User: The target is subunit D of a V-type ATP synthase from the Terrabacteria group: MSTSQINPTRMELQRLREKLATTTRGHKLLKDKQDELIHEFIPLLPEYRALREKVESALHATLSRYQFACVKMSKEAINDHINDSVTKHELRAKFDRVMGVVIPKLEAKAEVQDINYDLLTTTSAFDDLIRAIQDLFALLIELANLESTIKILVAEIEKSKRRVNAIENIVIKEIEEQIRIIRMKLTDLERSNTIRMMKSKEIIIEKKLNENK

The starting design is a 72-residue minibinder: PRPLSLEERAERIRRAVRRAAEEAVERGEPVTLRGAQRAAREANPDDGFLSLLLGAIFFVELFVNDPEFRRP

Computed backbone of the complex, before any changes:
């Protein structure tokens, strides 16, 4: 709003002060939300690092078990049985809320298990591989959930930071400047009125002095 | 004609998993691990271990990185 558009009344000054108070309260609420999001976010970082290490270890273990299984049986045999042998999990998305932020999570639901392979045609090396794959998949699901939570919270924190900065550095500053300008214009009007009142008193006093002669 | 490298097979699986996810969304269906693993198996039938592993990994990657595929 330009200075040429500011109407210097006391009613407009009060409106601007109320706007500033309301804006300041909104700023505080957004800042408090930002702080709460950061407090939820920070503990997740060491958890993520630890979980990543577990996943990397589980992957290496799985690859080693696969290499061993390839020594003990043909790749054709592994290929024939592996997809039917891994316990199938139905993954469902569910939603949690953190500070009003909707966070999707994968939830594993085990399907009814049947015997998926002929024990007469497989080896203990294959059984070990299947267990390693199942352990790896459970950790992958945990990692996916944690990583998506972190990404969503980071996005919300960045969004909140931009909103807080805009209100603090632009909106509040504009209102404060408008208040300064209108106060200055009102002071000038009051000064002019005071001068006019003093001149009116001088005229009345002069008339009274002239009448007594 | 040479055998596909590991990187070439992984990229075929990645594209197949993403295509299956896109088709499920287009049909109004949920994106599922079963669908991803089926697509991976079809793209790379010669190596069941690789298909199973990368199908799951690329499904999780879609869940983490793409909000469109997270819908209930």
């Amino acid at each position: 709003m330009s200075t040429s558009q500011i109407n210097p009344t006391r009613m407009e000054l009060q409106r601007l002060r109320e706007k500033l108070a309301t804006t300041t309260r909104g700023h505080k609420l957004l800042k408090d939300k930002q702080d709460e999001l950061i407090h939820e976010f920070i503990p997740l970082l060491p958890e993520y690092r630890a979980l990543r290490e577990k996943v990397e270890s589980a992957l290496h273990a799985t690859l080693s078990r696969y290499q061993f299984a390839c020594v003990k049986m043909s790749k054709e045999a592994i290929n024939d049985h592996i997809n039917d042998s891994v316990t199938k999990h139905e993954l469902r998305a569910k939603f949690d809320r953190v500070m009003g932020v909707v966070i999707p999570k994968l939830e594993a639901k085990a399907e009814v298990q049947d015997i998926n392979y002929d024990l007469l045609t497989t080896t203990s090396a294959f059984d070990d591989l299947i267990r390693a794959i199942q352990d790896l998949f459970a950790l992958l699901i945990e990692l996916a959930n944690l990583e998506s939570t972190i990404k969503i919270l980071v996005a919300e924190i960045e969004k909140s930071k931009r909103r807080v900065n805009a209100i603090e550095n632009i909106v509040i500053k504009e209102i404060e400047e408008q208040i300064r300008i209108i106060r200055m214009k009102l002071t000038d009007l009051e000064r002019s009125n005071t001068i006019r009142m003093m001149k009116s008193k001088e005229i009345i006093i002069e008339k009274k002095l002239n009448e007594n002669k | 004609p040479r055998p596909l490298s590991l990187e070439e097979r992984a990229e075929r699986i990645r594209r197949a998993v993403r295509r299956a996810a896109e088709e499920a969304v287009e049909r109004g269906e949920p994106v599922t691990l079963r669908g991803a693993q089926r697509a991976a198996r079809e793209a790379n039938p010669d190596d069941g271990f690789l298909s199973l592993l990368l199908g799951a990994i690329f499904f999780v990657e879609l869940f983490v990185n793409d909000p469109e595929f997270r819908r209930p």

Where do they meet?

Model: The binder's third helix lies along a largely nonpolar surface formed by target helices, including I82, I133, F137 and A144, and strands, including L91 and L106. Its second helix sits near target N83 and E90. All structures and binding changes here come from computation, and no measurement confirms them.

User: The first candidate combines R34E and F49Y. Binder R34 forms salt bridges with target E90 and E111, near K88, while F49 packs against target T62, L63, Y66, I82 and I133. Does the pair help, hurt or do neither?

Model: It hurts badly in the prediction, and no reliable pose emerges. Glutamate may repel the target's glutamates, and tyrosine may bury a hydroxyl among nonpolar groups, but the effects cannot be separated.

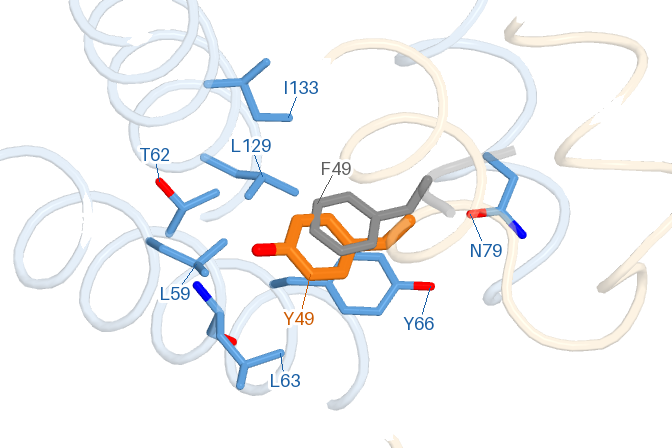
F49Y near target Y66 and I133, with the old side chain gray, the new one orange and target residues blue. In every panel, a dashed line is a polar contact in that particular model; the discussion ignores those that don't recur across predictions.

User: Binder G48 hydrogen-bonds through its backbone to target N79, and I57 grazes target L140. What do G48P and I57L do to affinity?

Model: They leave predicted affinity about the same. P48 rests against target N79, L57 makes no lasting contact, and binder V60 reaches target L140. The backbone bonds from binder positions 46 and 48 disappear, as does L53's contact with target L59. Gains and losses may cancel.

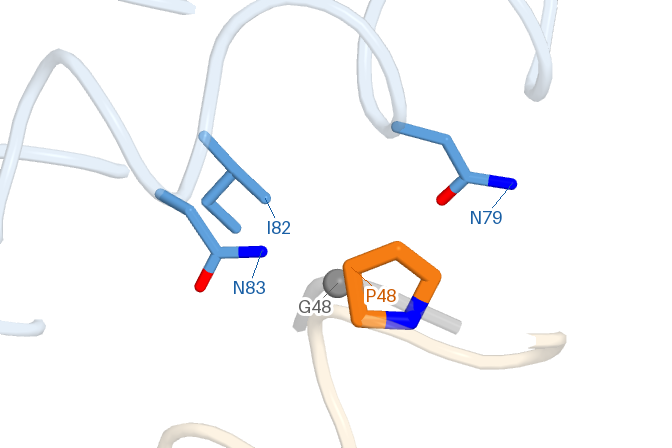
G48P beside target N79, I82 and N83.

User: Binder L52 sits against target I82, V86, I133 and F137, and F63 against target P104, K105, L106 and A144. Do L52W and F63T leave binding unchanged?

Model: No, predicted binding falls sharply, with no dependable placement of the binder. Tryptophan may crowd one pocket while threonine underfills the other, and either could be responsible.

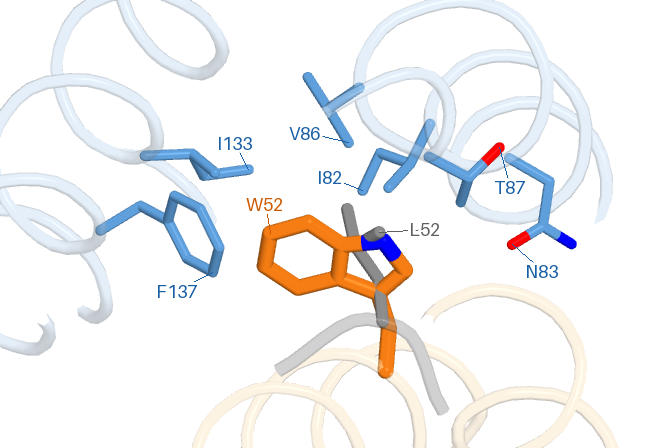
L52W among target I82, V86, I133 and F137.

User: Binder D47, in a loop, only brushes target Y66 and N79. What's D47S likely to do to binding?

Model: Likely diminish it. Serine brushes the same residues, but binder R41 loses target N83 and D46 loses its bond to target N79. Aspartate may help shape the turn into the third helix, though its own contacts don't explain the drop.

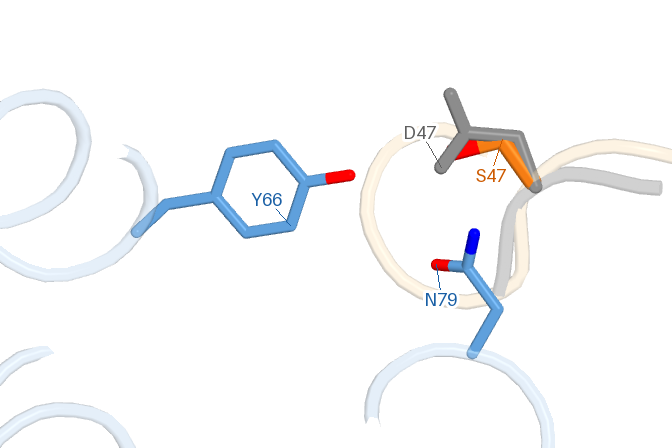
D47S near target Y66 and N79.

User: Binder F49 fills the space beside target Y66, I82 and I133. Does F49G alone show enhanced affinity over the working design, still the starting sequence?

Model: No, predicted affinity is greatly diminished and the pose becomes uncertain. Glycine probably leaves a hydrophobic pocket empty and may also loosen the helix.

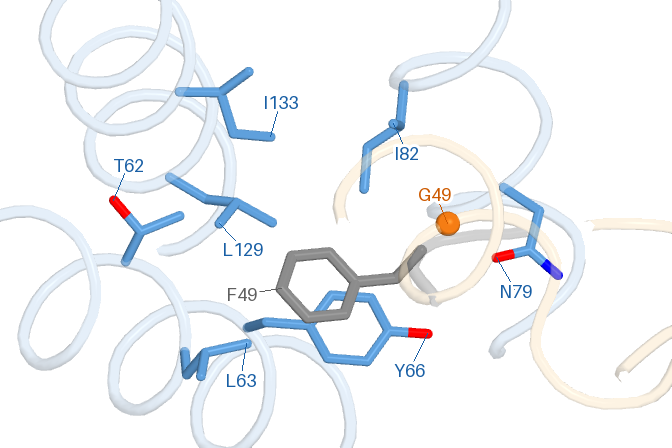
F49G amid target T62, L63, Y66, I82 and I133.

User: Binder V64 lies against target A144, E147 and K151. How does V64E rate?

Model: It is predicted to hurt severely, leaving no credible complex. Although target K151 is nearby, a carboxylate pressed against A144 and E147 probably suffers both burial and repulsion.

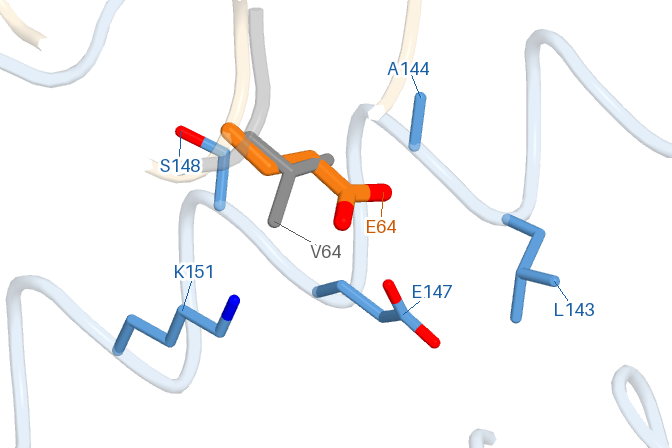
V64E near target A144, E147 and K151.

User: Binder G48 offers only that backbone bond to target N79. What does G48K do to affinity?

Model: It raises predicted affinity. Lysine keeps the bond and adds packing against N79, while binder R34 settles against target E90. A long side chain plausibly covers more surface and supports a helix better than glycine. G48K enters the working design.

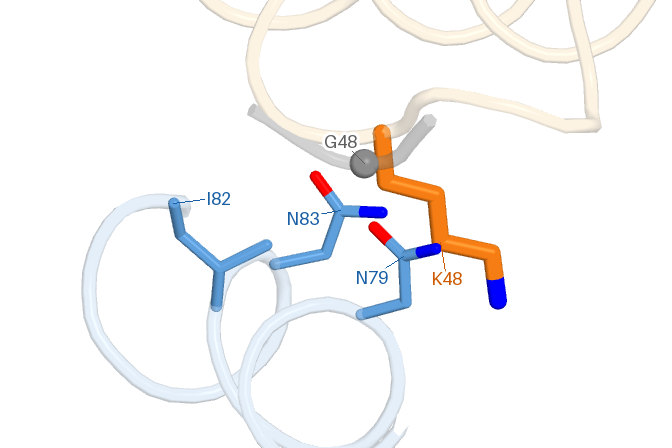
G48K beside target N79, I82 and N83.

User: Next come F49L and R70F. Binder F49 occupies its pocket by target Y66, and R70 leans on target P104. Is binding unchanged?

Model: No, modelled binding goes up. L49 retains target Y66, I82 and I133, and F70 lies on target A93 and F95. Binder L33 and Q37 gain target T87, and R41 forms a salt bridge with target D84, while the contacts of binder D46 with N79 and L53 with L59 lapse, along with R34's packing on E90. Leucine seems sufficient for the pocket and phenylalanine suited to the nonpolar strand surface, but neither earns sole credit. Both are carried forward.

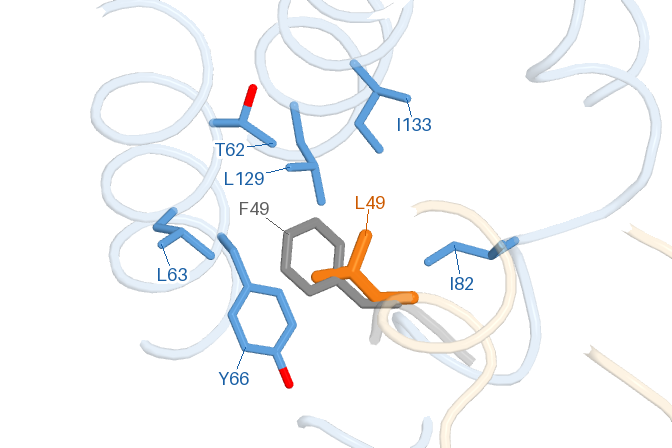
F49L among target Y66, I82 and I133.

User: Binder N65 hydrogen-bonds to target K151. What's N65M likely to do?

Model: Likely little. Methionine packs against K151 instead, perhaps a roughly even trade, and the working design stays as it is.

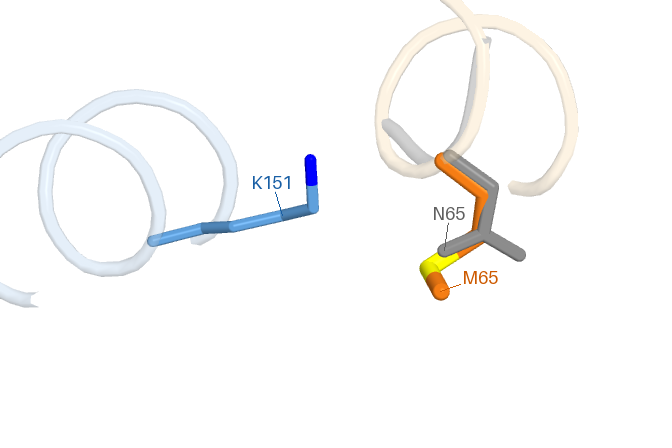
N65M beside target K151.

User: Binder P30, in a loop, has only a glancing contact with target R92. Does P30E enhance affinity?

Model: No, computed affinity is comparable. Glutamate forms a salt bridge with target K109, but such pairs at an interface's edge often gain little over contact with water. The edit is not kept.

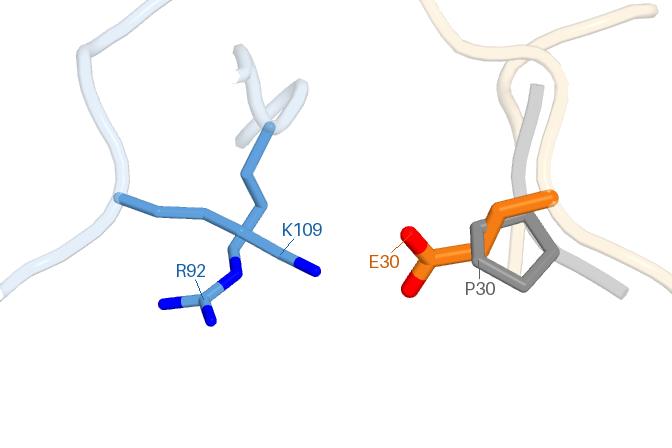
P30E near target R92 and K109.

User: Binder F70 covers target A93 and F95. Is F70L helpful, harmful or neutral?

Model: Neutral, by prediction. Leucine holds A93 and binder P67 takes up F95, though binder F59 loses target L106. An aromatic ring appears optional here, but F70 stays.

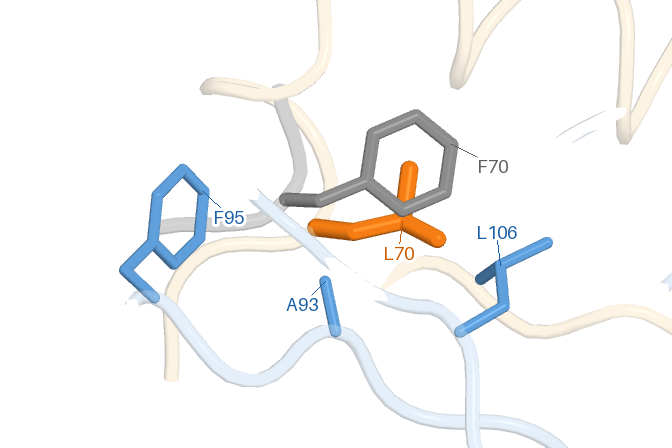
F70L near target A93, F95 and L106.

User: Binder V60 rests on target A144, and P67 skims target F95 and P104. What do V60Q and P67E do to affinity?

Model: They reduce predicted affinity greatly. Q60 packs on target L140 and A144, while E67 only skims F95, P104 and I152. The contacts don't account for the loss. Burying a polar amide or removing proline's rigidity could each be costly.

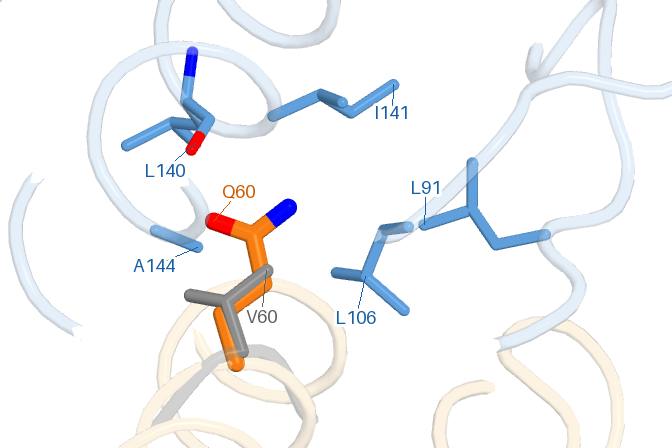
V60Q among target L91, L106, L140 and A144.

User: Binder R34 now hydrogen-bonds to the backbone of target D84 and T87, and through its own backbone to target E90. Binder A56 touches target F137. Do R34S and A56G leave binding unchanged?

Model: No, predicted binding goes down. S34 bonds only to E90, and G56 hardly reaches F137. Binder L33 and Q37 lose target T87, and L33 loses its bond to E90. Shortening both side chains may loosen the fit, with each one's share unknown.

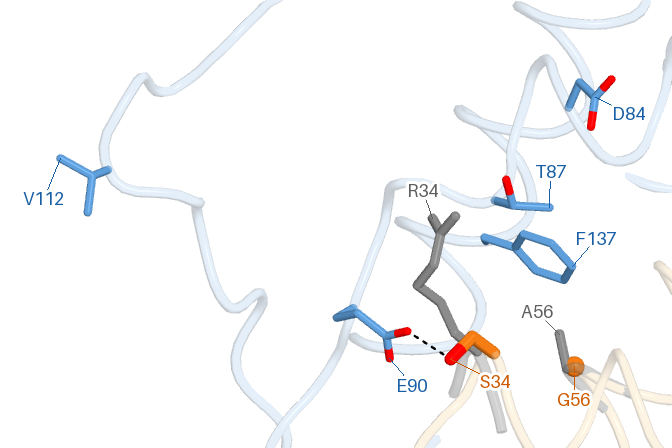
R34S and A56G with target D84, T87, E90 and F137.

User: Binder K48 hydrogen-bonds to target N79 and packs on N79 and I82. What's K48E likely to do?

Model: Likely very little. Glutamate keeps only the N79 packing. Binder R41 gains target N83, while T32 and L33 lose target E90 and L33 also loses T87. Since charge reversal is tolerated, lysine's advantage over glycine probably reflects length or helix preference more than charge. K48 remains.

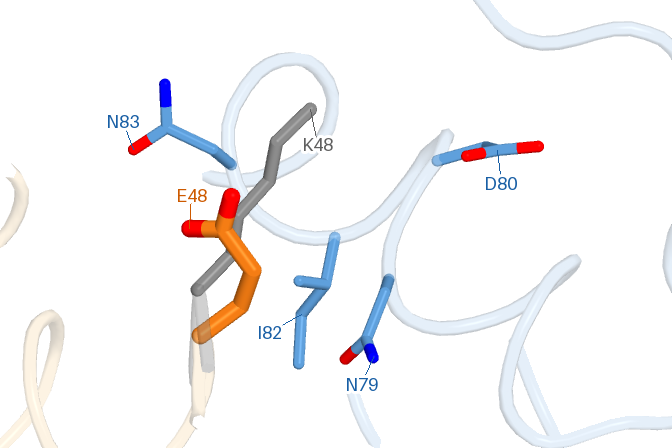
K48E near target N79, D80 and I82.

User: Back to binder F70, on target A93 and F95. Does F70H improve on the working design?

Model: No, predicted affinity is much lower. Histidine scarcely reaches A93 and leaves F95. Binder R34 gains packing on target E90, but L33 and Q37 lose target T87, and R41 loses D84. With leucine tolerated, nonpolar character seems to matter more than a ring.

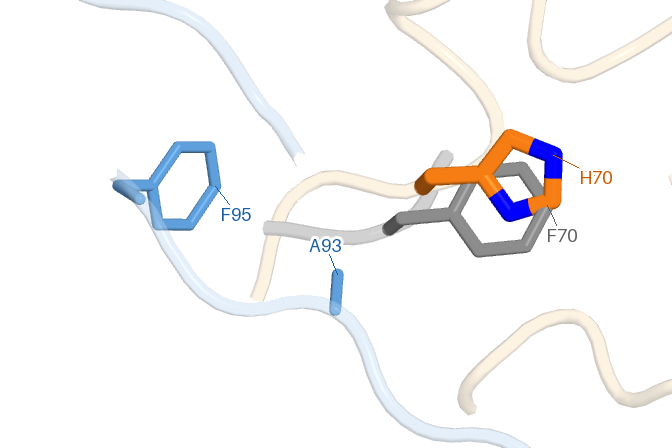
F70H beside target A93 and F95.

User: Binder L33 packs against target T87 and L91, with a backbone bond to E90. How would you rate L33M?

Model: Neutral in the prediction. Methionine keeps that packing and reaches target F137, while binder R34 gains packing on T87. Both positions lose their backbone bonds to E90, which may offset the gains. L33 stays.

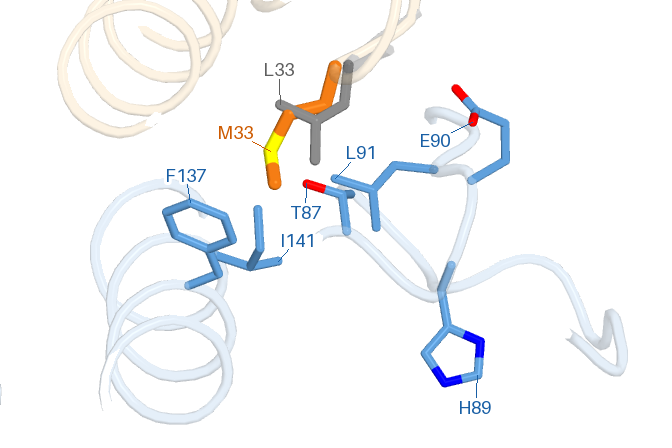
L33M among target T87, L91 and F137.

User: Binder R34 bonds to target D84, T87 and E90, and N65 to target K151. What do R34F and N65D do to affinity?

Model: They leave expected affinity roughly where it is. F34 packs on target T87 and H89, D65 bonds to K151 through backbone, and binder L52 gains target I82. The L33–T87 packing, R41–D84 salt bridge and K48 backbone bond to N79 are lost. New packing may compensate for lost polar contacts. Neither edit is kept.

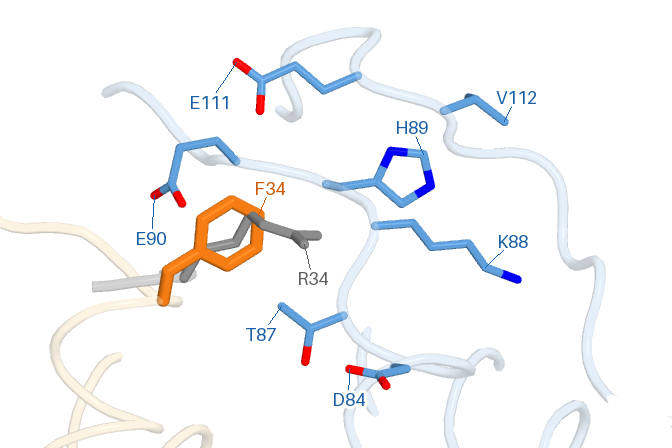
R34F near target T87, H89 and E90.

User: Which design is best overall?

Model: The one carrying G48K, F49L and R70F, with a confidently modelled interface and far better predicted binding than the start: PRPLSLEERAERIRRAVRRAAEEAVERGEPVTLRGAQRAAREANPDDKLLSLLLGAIFFVELFVNDPEFFRP

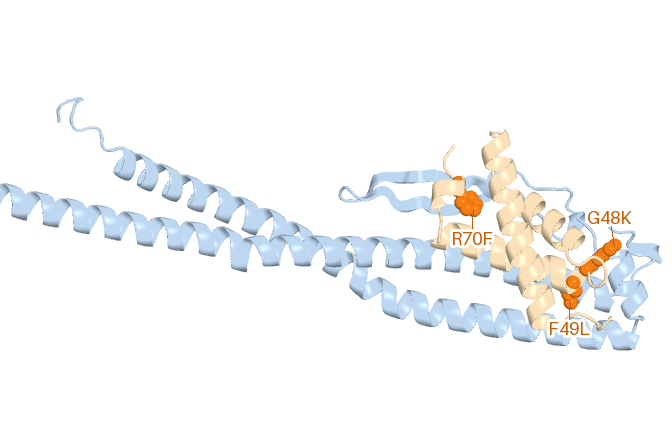
The final complex, with the target pale blue, the binder pale orange and side chains that differ from the start as orange spheres.

User: What does this target want from a binder?

Model: The predictions favor a nonpolar face along the binder's third helix. L49 and L52 fill the region around target I133, L53 and A56 meet target F137, F59 and F63 cover target L106, and V60 and V64 sit on target A144. They also favor a long side chain of either charge at binder position 48 and phenylalanine or leucine at 70, against the target strand at A93.

On the second helix, leucine or methionine suits position 33, while R34, Q37 and R41 supply polar contacts around target D84 and T87, though arginine at 34 appears replaceable. Binder positions 30 and 65 tolerate the changes tried without predicted gain.

The predictions argue against glycine at binder position 49, glutamate at 64, histidine at 70 and serine at 47. Less certainly, because those edits come in pairs, they discourage polar residues at 60 and 63, a bulky ring at 52 and glycine at 56.